A tryptophan on a β-strand marks this site on a virulence-associated E family protein from an unclassified Candidatus Cardinium. Around it lie a phenylalanine, several lysines, a largely nonpolar loop and a polar turn between two helices. Every structure and binding outcome here comes from computation, not from measurement.

Target sequence: MIMLVEKRPVVETEQKLVVDQGVNKEKTIKTKEMILQRTNQVSLISHLVSGFDPVNVEGNYQSKSSSRVSIYFGKVSKKWKFKCHQTDQEGDVFALWGYCYGLDYPTQLNDILEHMNRKLSLGL

Starting minibinder, 88 residues: SLKKAIEKIAKAYKKNPIVNSIISRLMRVLISEIDNPKKLEKLVKRFIKLLEYTIISQGVNTKPLKKLKKDLKKLLKKVKKERKKESQ

Here is the predicted structure of the unmutated complex.
């Protein structure tokens, strides 16, 4: 992958500026499955949007990045999904996390998963 | 009573980290409509649908969600019985 070639210590925002030698490389690589073993997608959505409606999750919300997003259940993909109609960006809850926190999905998926783990204190 | 049934569910899932945040929100909404069985039935059906979608999308560690769904289906039966009593 191109990310493996480019070396990560540079500009990945501030979360990578203080990388301990070798120790962070031995941390377990996180997966979407590991995150979903510790939380659920509705809880993830509730973290990412304002005015979350626990009665009817599908709807239009203000995201943490201040953009309006549609949240819906994709019947074909079998996933909770988002779409921002202004930017045409869309994806699953992991893509929404990246959208909200300025991490590019899917190229920065590992950064997204690590950020989820820290922000939600999942203990991974 | 319906209130006791709802509170029993809340107690059973209070400490389950997969579902407890959903439970706290769910219980507050359901209790707020305790005296309106028609609206309560609608809300319980919506929460069951929410759980169905979430179970499908999770793919893993779905046992707590499935158990909660089963308990909500039992609650739905009780709510429907209460509605039937009111129409008699």
């Amino acid at each position: 992958m191109i990310m493996l070639v480019e070396k990560r210590p540079v500009v990945e925002t501030e979360q990578k500026l203080v990388v301990d030698q070798g120790v962070n490389k031995e941390k377990t690589i996180k997966t979407k499955e590991m995150i979903l073993q510790r939380t659920n997608q509705v809880s993830l959505i509730s973290h990412l949007v304002s005015g979350f409606d626990p009665v009817n999750v599908e709807g239009n919300y203000q995201s943490k990045s201040s953009s309006r997003v549609s949240i819906y259940f994709g019947k074909v993909s079998k996933k909770w999904k988002f779409k921002c109609h202004q930017t045409d960006q869309e994806g699953d809850v992991f893509a929404l996390w990246g959208y909200c926190y300025g991490l590019d999905y899917p190229t920065q998926l590992n950064d997204i998963l690590e950020h989820m783990n820290r922000k939600l204190s999942l203990g991974l | 009573s319906l209130k006791k049934a709802i509170e029993k569910i809340a107690k059973a899932y209070k400490k389950n980290p997969i579902v407890n945040s959903i439970i706290s929100r769910l219980m507050r909404v359901l209790i707020s409509e305790i005296d309106n069985p028609k609206k309560l039935e609608k809300l319980v059906k919506r929460f069951i649908k929410l759980l169905e979608y979430t179970i499908i999308s999770q793919g893993v560690n779905t046992k707590p969600l499935k158990k909660l769904k089963k308990d909500l289906k039992k609650l739905l039966k009780k709510v429907k019985k209460e509605r039937k009593k009111e129409s008699q």

The binder's third helix lays Leu50 and Tyr53 against that tryptophan, Trp80, and brings Gln58 to the target's turn at Thr39 and Asn40. Its second helix faces target Ser43 and the loop bearing Phe52, Pro54 and Val55. Each variant is made from the parent, the best design so far.

F47Y/Y53F/I56L alters the third helix, where Phe47 touches target Val55, Tyr53 touches target Phe73, Lys75 and Trp80, and Ile56 touches target Phe73 and Lys78. It yields a binder predicted to grip less firmly than the parent. Tyr47 adds target Pro54 and Leu56 keeps the same partners, but Phe53 loses target Lys75 and binder Leu50 leaves target Val57. These losses may matter, though no single mutation can be blamed.

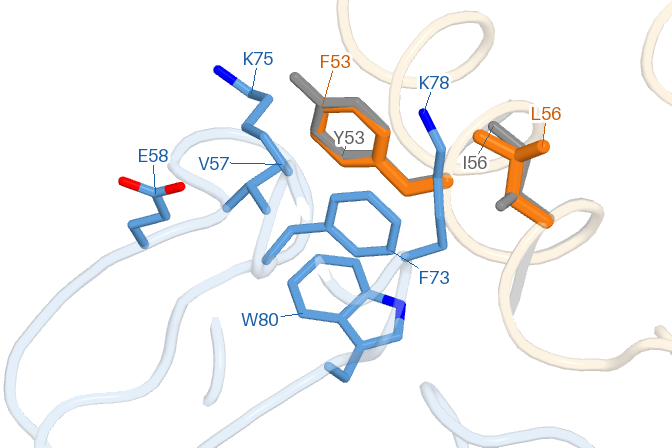
Y53F and I56L, with old side chains gray and new ones orange, beside target Phe73, Lys75, Lys78 and Trp80 in blue. Throughout, dashed lines are the polar contacts of just the one model drawn; the description keeps to bonds found in a majority of the models.

R25Y replaces a second-helix arginine that rests on target Phe52 and Pro54. Predicted binding surpasses that of the parent, and the mutation is carried forward. Tyr25 keeps both partners and adds target Ser46, while binder Phe47 leaves target Val55. An aromatic ring probably suits these nonpolar rings better than a flexible, charged chain does.

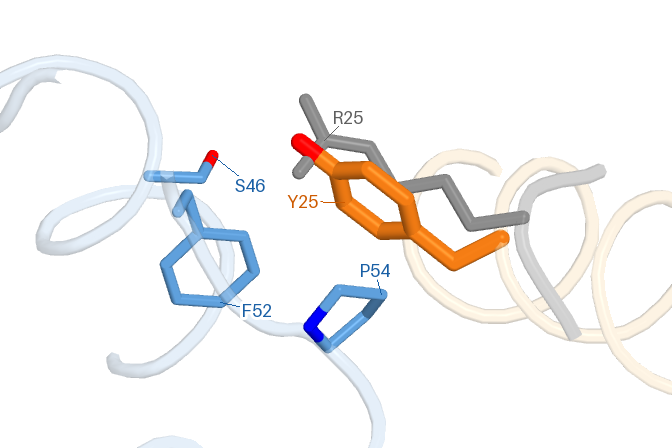
R25Y beside target Ser46, Phe52 and Pro54.

I18V shortens a binder loop residue that lies against target Arg38 and Thr39 and hydrogen bonds through its backbone to target Asn40. In the model, this renders the binder less sticky, and the parent stands. Val18 retains only the backbone bond, and among other shifts binder Thr54 loses its hydrogen bond to target Trp80. In this setting, valine seems too short to maintain the packing.

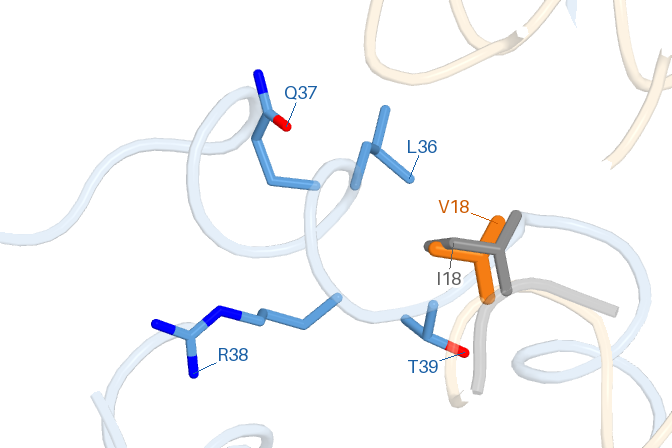
I18V near target Gln37, Arg38 and Thr39.

I18V/S21T/I22L joins the same mutation to two in the second helix, where Ser21 hydrogen bonds to target Ser43 and Ile22 grazes target Asn40. The resulting binder is predicted to grip more firmly and becomes the parent. Val18 now reaches target Arg38, Thr21 trades the Ser43 bond for packing, and Leu22 only skims the surface. Binder Phe47 gains target Pro54 and Val55, although Thr54 again loses its bond to target Trp80. The mutations may together seat the helices differently.

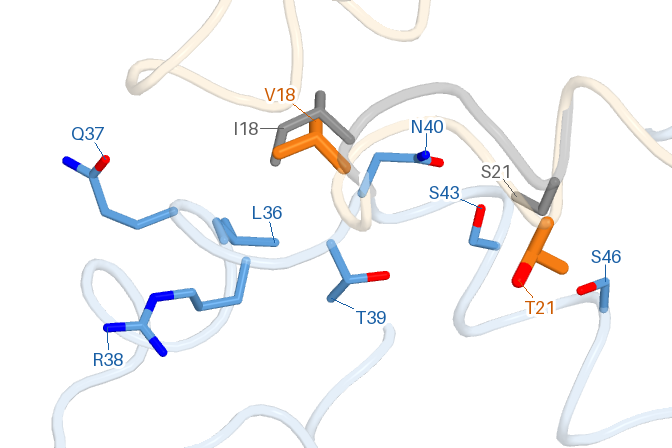
I18V and S21T with target Arg38, Thr39, Asn40 and Ser43.

V18I restores isoleucine where valine touches target Arg38 and bonds to Asn40. Computed binding trails that of the parent, so Val18 stays. Ile18 keeps those contacts and regains target Thr39, which leaves the decline unexplained. The preferred size here apparently depends on the residues at binder positions 21 and 22.

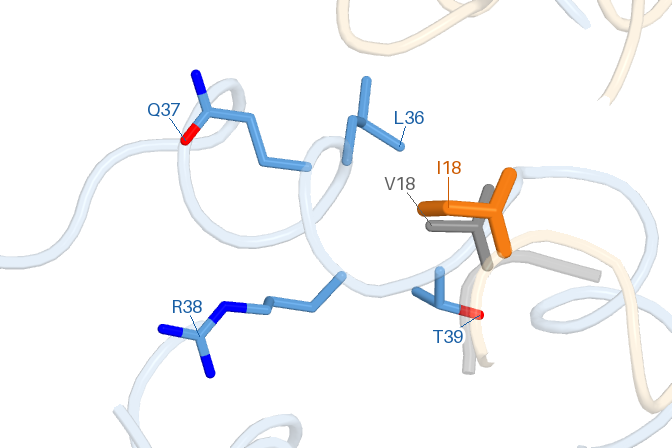
V18I near target Gln37, Arg38 and Thr39.

P17D/R46L/L50F changes binder Pro17, a loop residue that brushes target Arg38 and Thr39, and two third-helix residues. Arg46 hydrogen bonds to target Asn56 and the Val55 backbone, and Leu50 sits against target Val57 and Trp80. The set is predicted to make the binder far less sticky and is dropped. No reliable placement emerges, so new contacts are unknown. Losing arginine's hydrogen bonds and crowding the tryptophan are both possible causes.

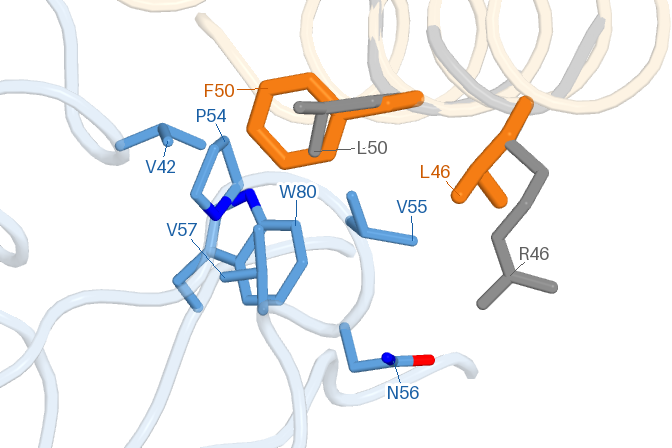
L50F and R46L, laid onto the parent's pose, with target Val55, Asn56, Val57 and Trp80.

L65N replaces a fourth-helix leucine that has no lasting contact with the target. It yields a binder expected to grip far less firmly, and the leucine is retained. Asn65 has no steady partner either, yet binder Val18, Thr21 and Tyr25 lose target Arg38, Ser43 and Ser46, respectively, as other contacts form. Leucine probably supports the binder's own hydrophobic core, which a polar amide would unsettle.

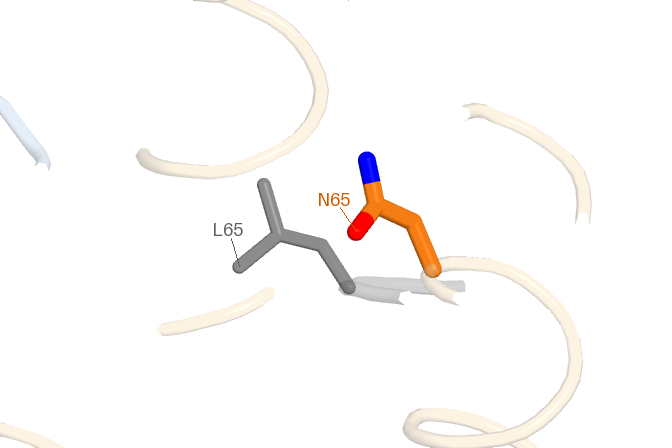
L65N, with the old binder laid onto the new pose and no target residue near enough to draw.

Q58G removes a third-helix side chain that hydrogen bonds to the backbone of target Leu36, Thr39 and Gln41 and nestles against Leu36 and Asn40. Modelled binding falls far behind that of the parent, which is kept. Gly58 makes no persistent contact. The missing amide is the likely cause, and glycine may also loosen the helix.

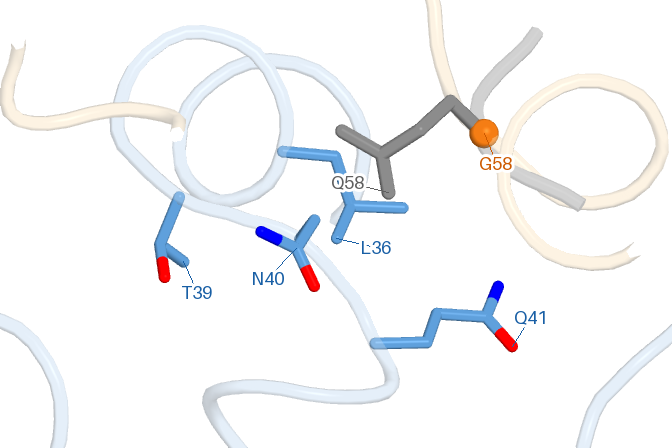
Q58G with target Leu36, Thr39, Asn40 and Gln41.

Q58M exchanges the same backbone-binding glutamine for a nonpolar chain of similar length. By prediction, this leaves the binder much less sticky, and it is not adopted. The variant finds no dependable position on the target. Methionine cannot reproduce an amide's hydrogen bonds, which suggests that filling the space is insufficient.

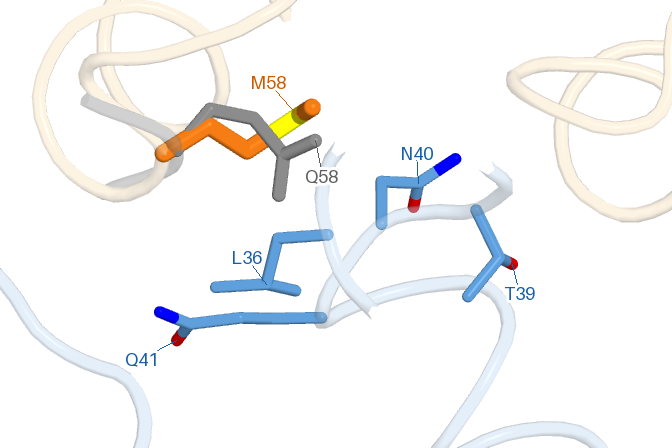
Q58M with target Leu36, Thr39, Asn40 and Gln41.

Q58R puts a longer, charged side chain where that glutamine meets the target's turn. The computed grip is far weaker than the parent's, and the mutation is discarded. How this variant would dock is uncertain. Arginine can donate hydrogen bonds, but it is probably too bulky here and lacks the amide's acceptor oxygen.

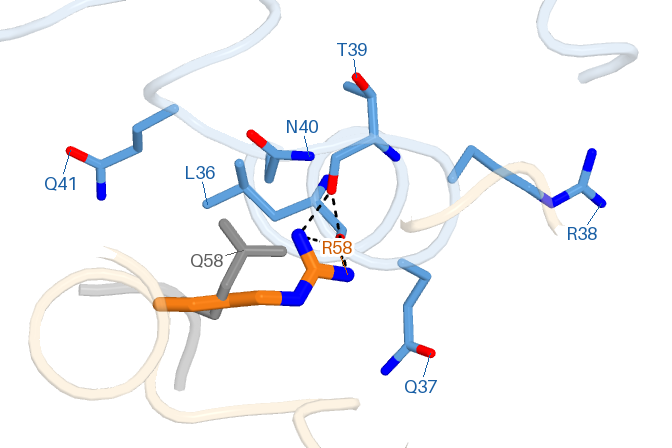
Q58R beside the target segment from Leu36 to Gln41.

V29L enlarges a second-helix residue that touches target Val55. Predicted binding trails that of the parent, so valine remains. Leu29 meets target Pro54 instead, and binder Phe47 loses that proline. The larger side chain may compete with its neighbour for room on the loop.

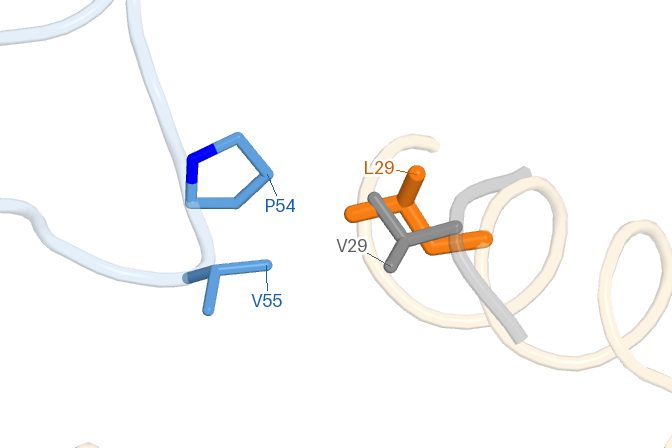
V29L beside target Pro54 and Val55.

S57T adds a methyl group to a third-helix serine whose backbone bonds to target Gln41. As modelled, it renders the binder about as sticky as before, and the parent is unchanged. Thr57 gains packing against target Gln41, Phe73, Lys79 and Trp80, but binder Gln58 loses its bond to the Gln41 backbone. The gain and loss may cancel.

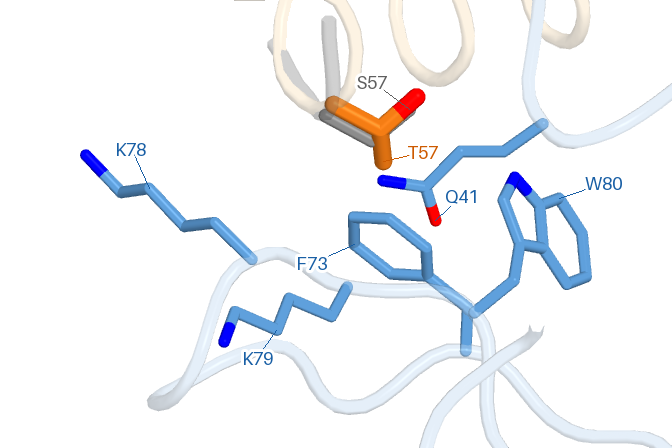
S57T among target Gln41, Phe73, Lys79 and Trp80.

V29L/L50F/I56K alters binder Val29, which touches target Val55, Leu50, which touches target Val57 and Trp80, and Ile56, which touches target Lys78. It yields a binder predicted to hold far less firmly, and none of the mutations is kept. Leu29 stays on Val55, and Phe50 spreads across target residues 55 to 58 and Trp80. Lys56 hardly reaches Lys78, and binder Gln58 loses its bond to target Gln41. Repulsion between the lysines or wedging by the ring could be responsible.

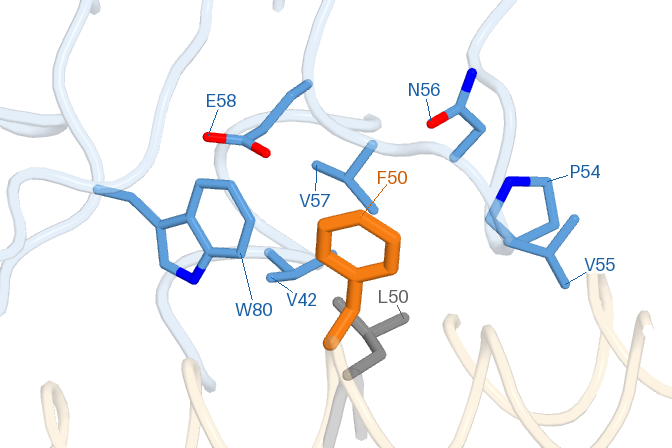
L50F with target Val55, Asn56, Val57, Glu58 and Trp80.

L22M changes a second-helix leucine in only glancing contact with target Asn40, Val42 and Ser43. Expected binding lags far behind that of the parent, which stands. Met22 settles against Asn40, while binder Phe47 loses target Val55. Such small shifts do not explain so large a decline, though leucine's branched shape may help space the binder's helices.

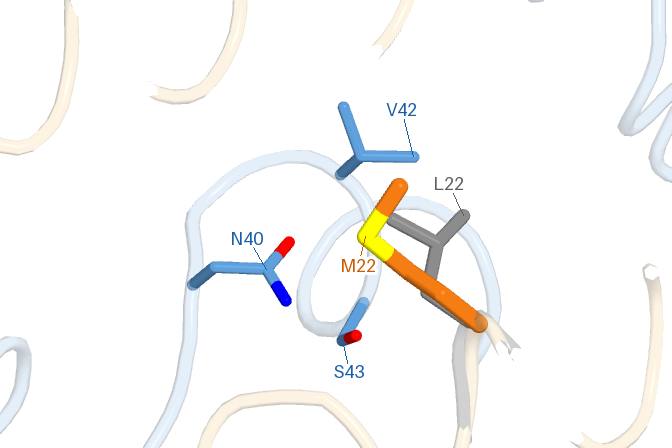
L22M near target Asn40, Val42 and Ser43.

V19T/V29D/Q58M replaces a loop valine that grazes target Asn40, the valine on target Val55 and the glutamine bonded to the target's turn. In the prediction, the binder becomes far less sticky, and the set is rejected. No trustworthy arrangement of the complex results. Q58M does similar harm alone, so any added cost from threonine, or from a charge beside the nonpolar loop, cannot be separated.

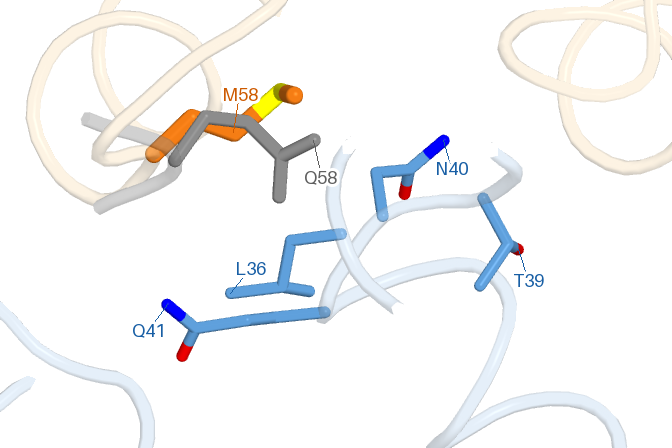
Q58M beside target Leu36, Thr39, Asn40 and Gln41.

L43R introduces a charge at a third-helix leucine that leans on target Val55. It yields a binder predicted to grip about as firmly as the parent, which stays in place. Arg43 also touches Val55, presumably through its hydrocarbon stem while the charged tip remains in water.

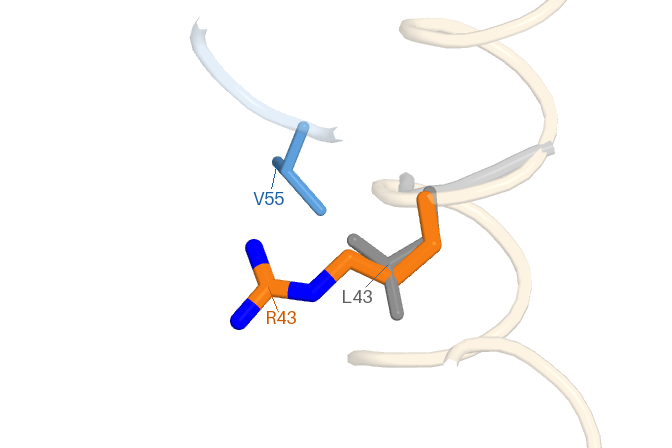
L43R beside target Val55.

Q58N removes one methylene from the glutamine that bonds to the backbone of target Leu36, Thr39 and Gln41. Predicted binding surpasses that of the parent, and the mutation is kept. Asn58 preserves those bonds and the packing on target Leu36 and Asn40, while binder Ser57 now also presses against target Gln41. The shorter amide may draw the helix closer and give up less freedom on binding.

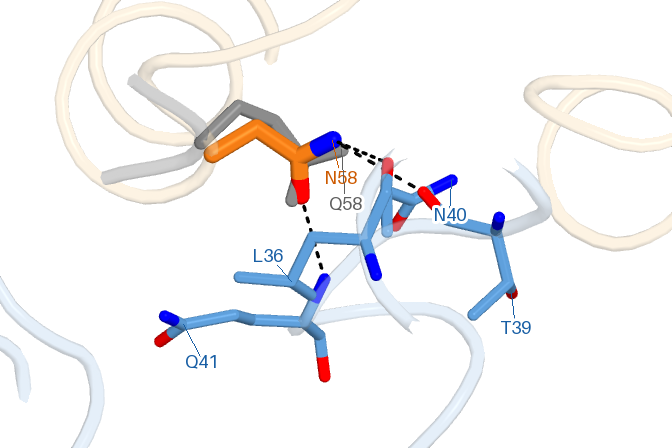
Q58N with target Leu36, Thr39, Asn40 and Gln41.

The best design overall carries I18V/S21T/I22L/R25Y/Q58N. It is predicted to bind far better than the starting design, with a confidently modelled interface.

Final sequence: SLKKAIEKIAKAYKKNPVVNTLISYLMRVLISEIDNPKKLEKLVKRFIKLLEYTIISNGVNTKPLKKLKKDLKKLLKKVKKERKKESQ

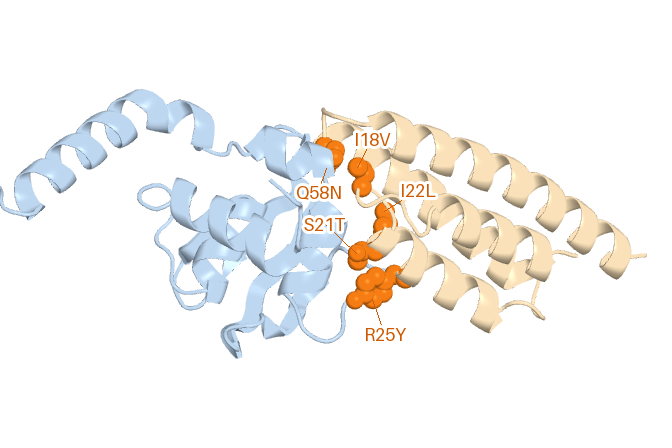
The whole final complex, with the target pale blue, the binder pale orange and side chains that differ from the start as orange spheres.

The predictions favor, above all, an amide at binder position 58 to hydrogen bond with the backbone of the target's turn. Asparagine does better than glutamine, while glycine, methionine and arginine do far worse. They also favor tyrosine over arginine at position 25, against target Phe52 and Pro54, and a compact valine at 29, against target Val55. Position 43 accepts leucine or arginine. Valine is preferred at 18 when Thr21 and Leu22 accompany it, and isoleucine with the original neighbours.

Much of the remaining interface rests on the third helix: Arg46 bonding to the target's loop, Phe47 covering target Pro54 and Val55, Leu50 and Tyr53 on target Trp80, and Ile56 along target Lys78. These are changed only in groups, so their individual requirements are less certain, but both variants with phenylalanine at 50 fare far worse. The models also argue against methionine at 22 and asparagine at 65, where leucines appear to support the interface from behind. Extra contacts alone do not improve predicted binding on this target, particularly when they cost a hydrogen bond at position 58.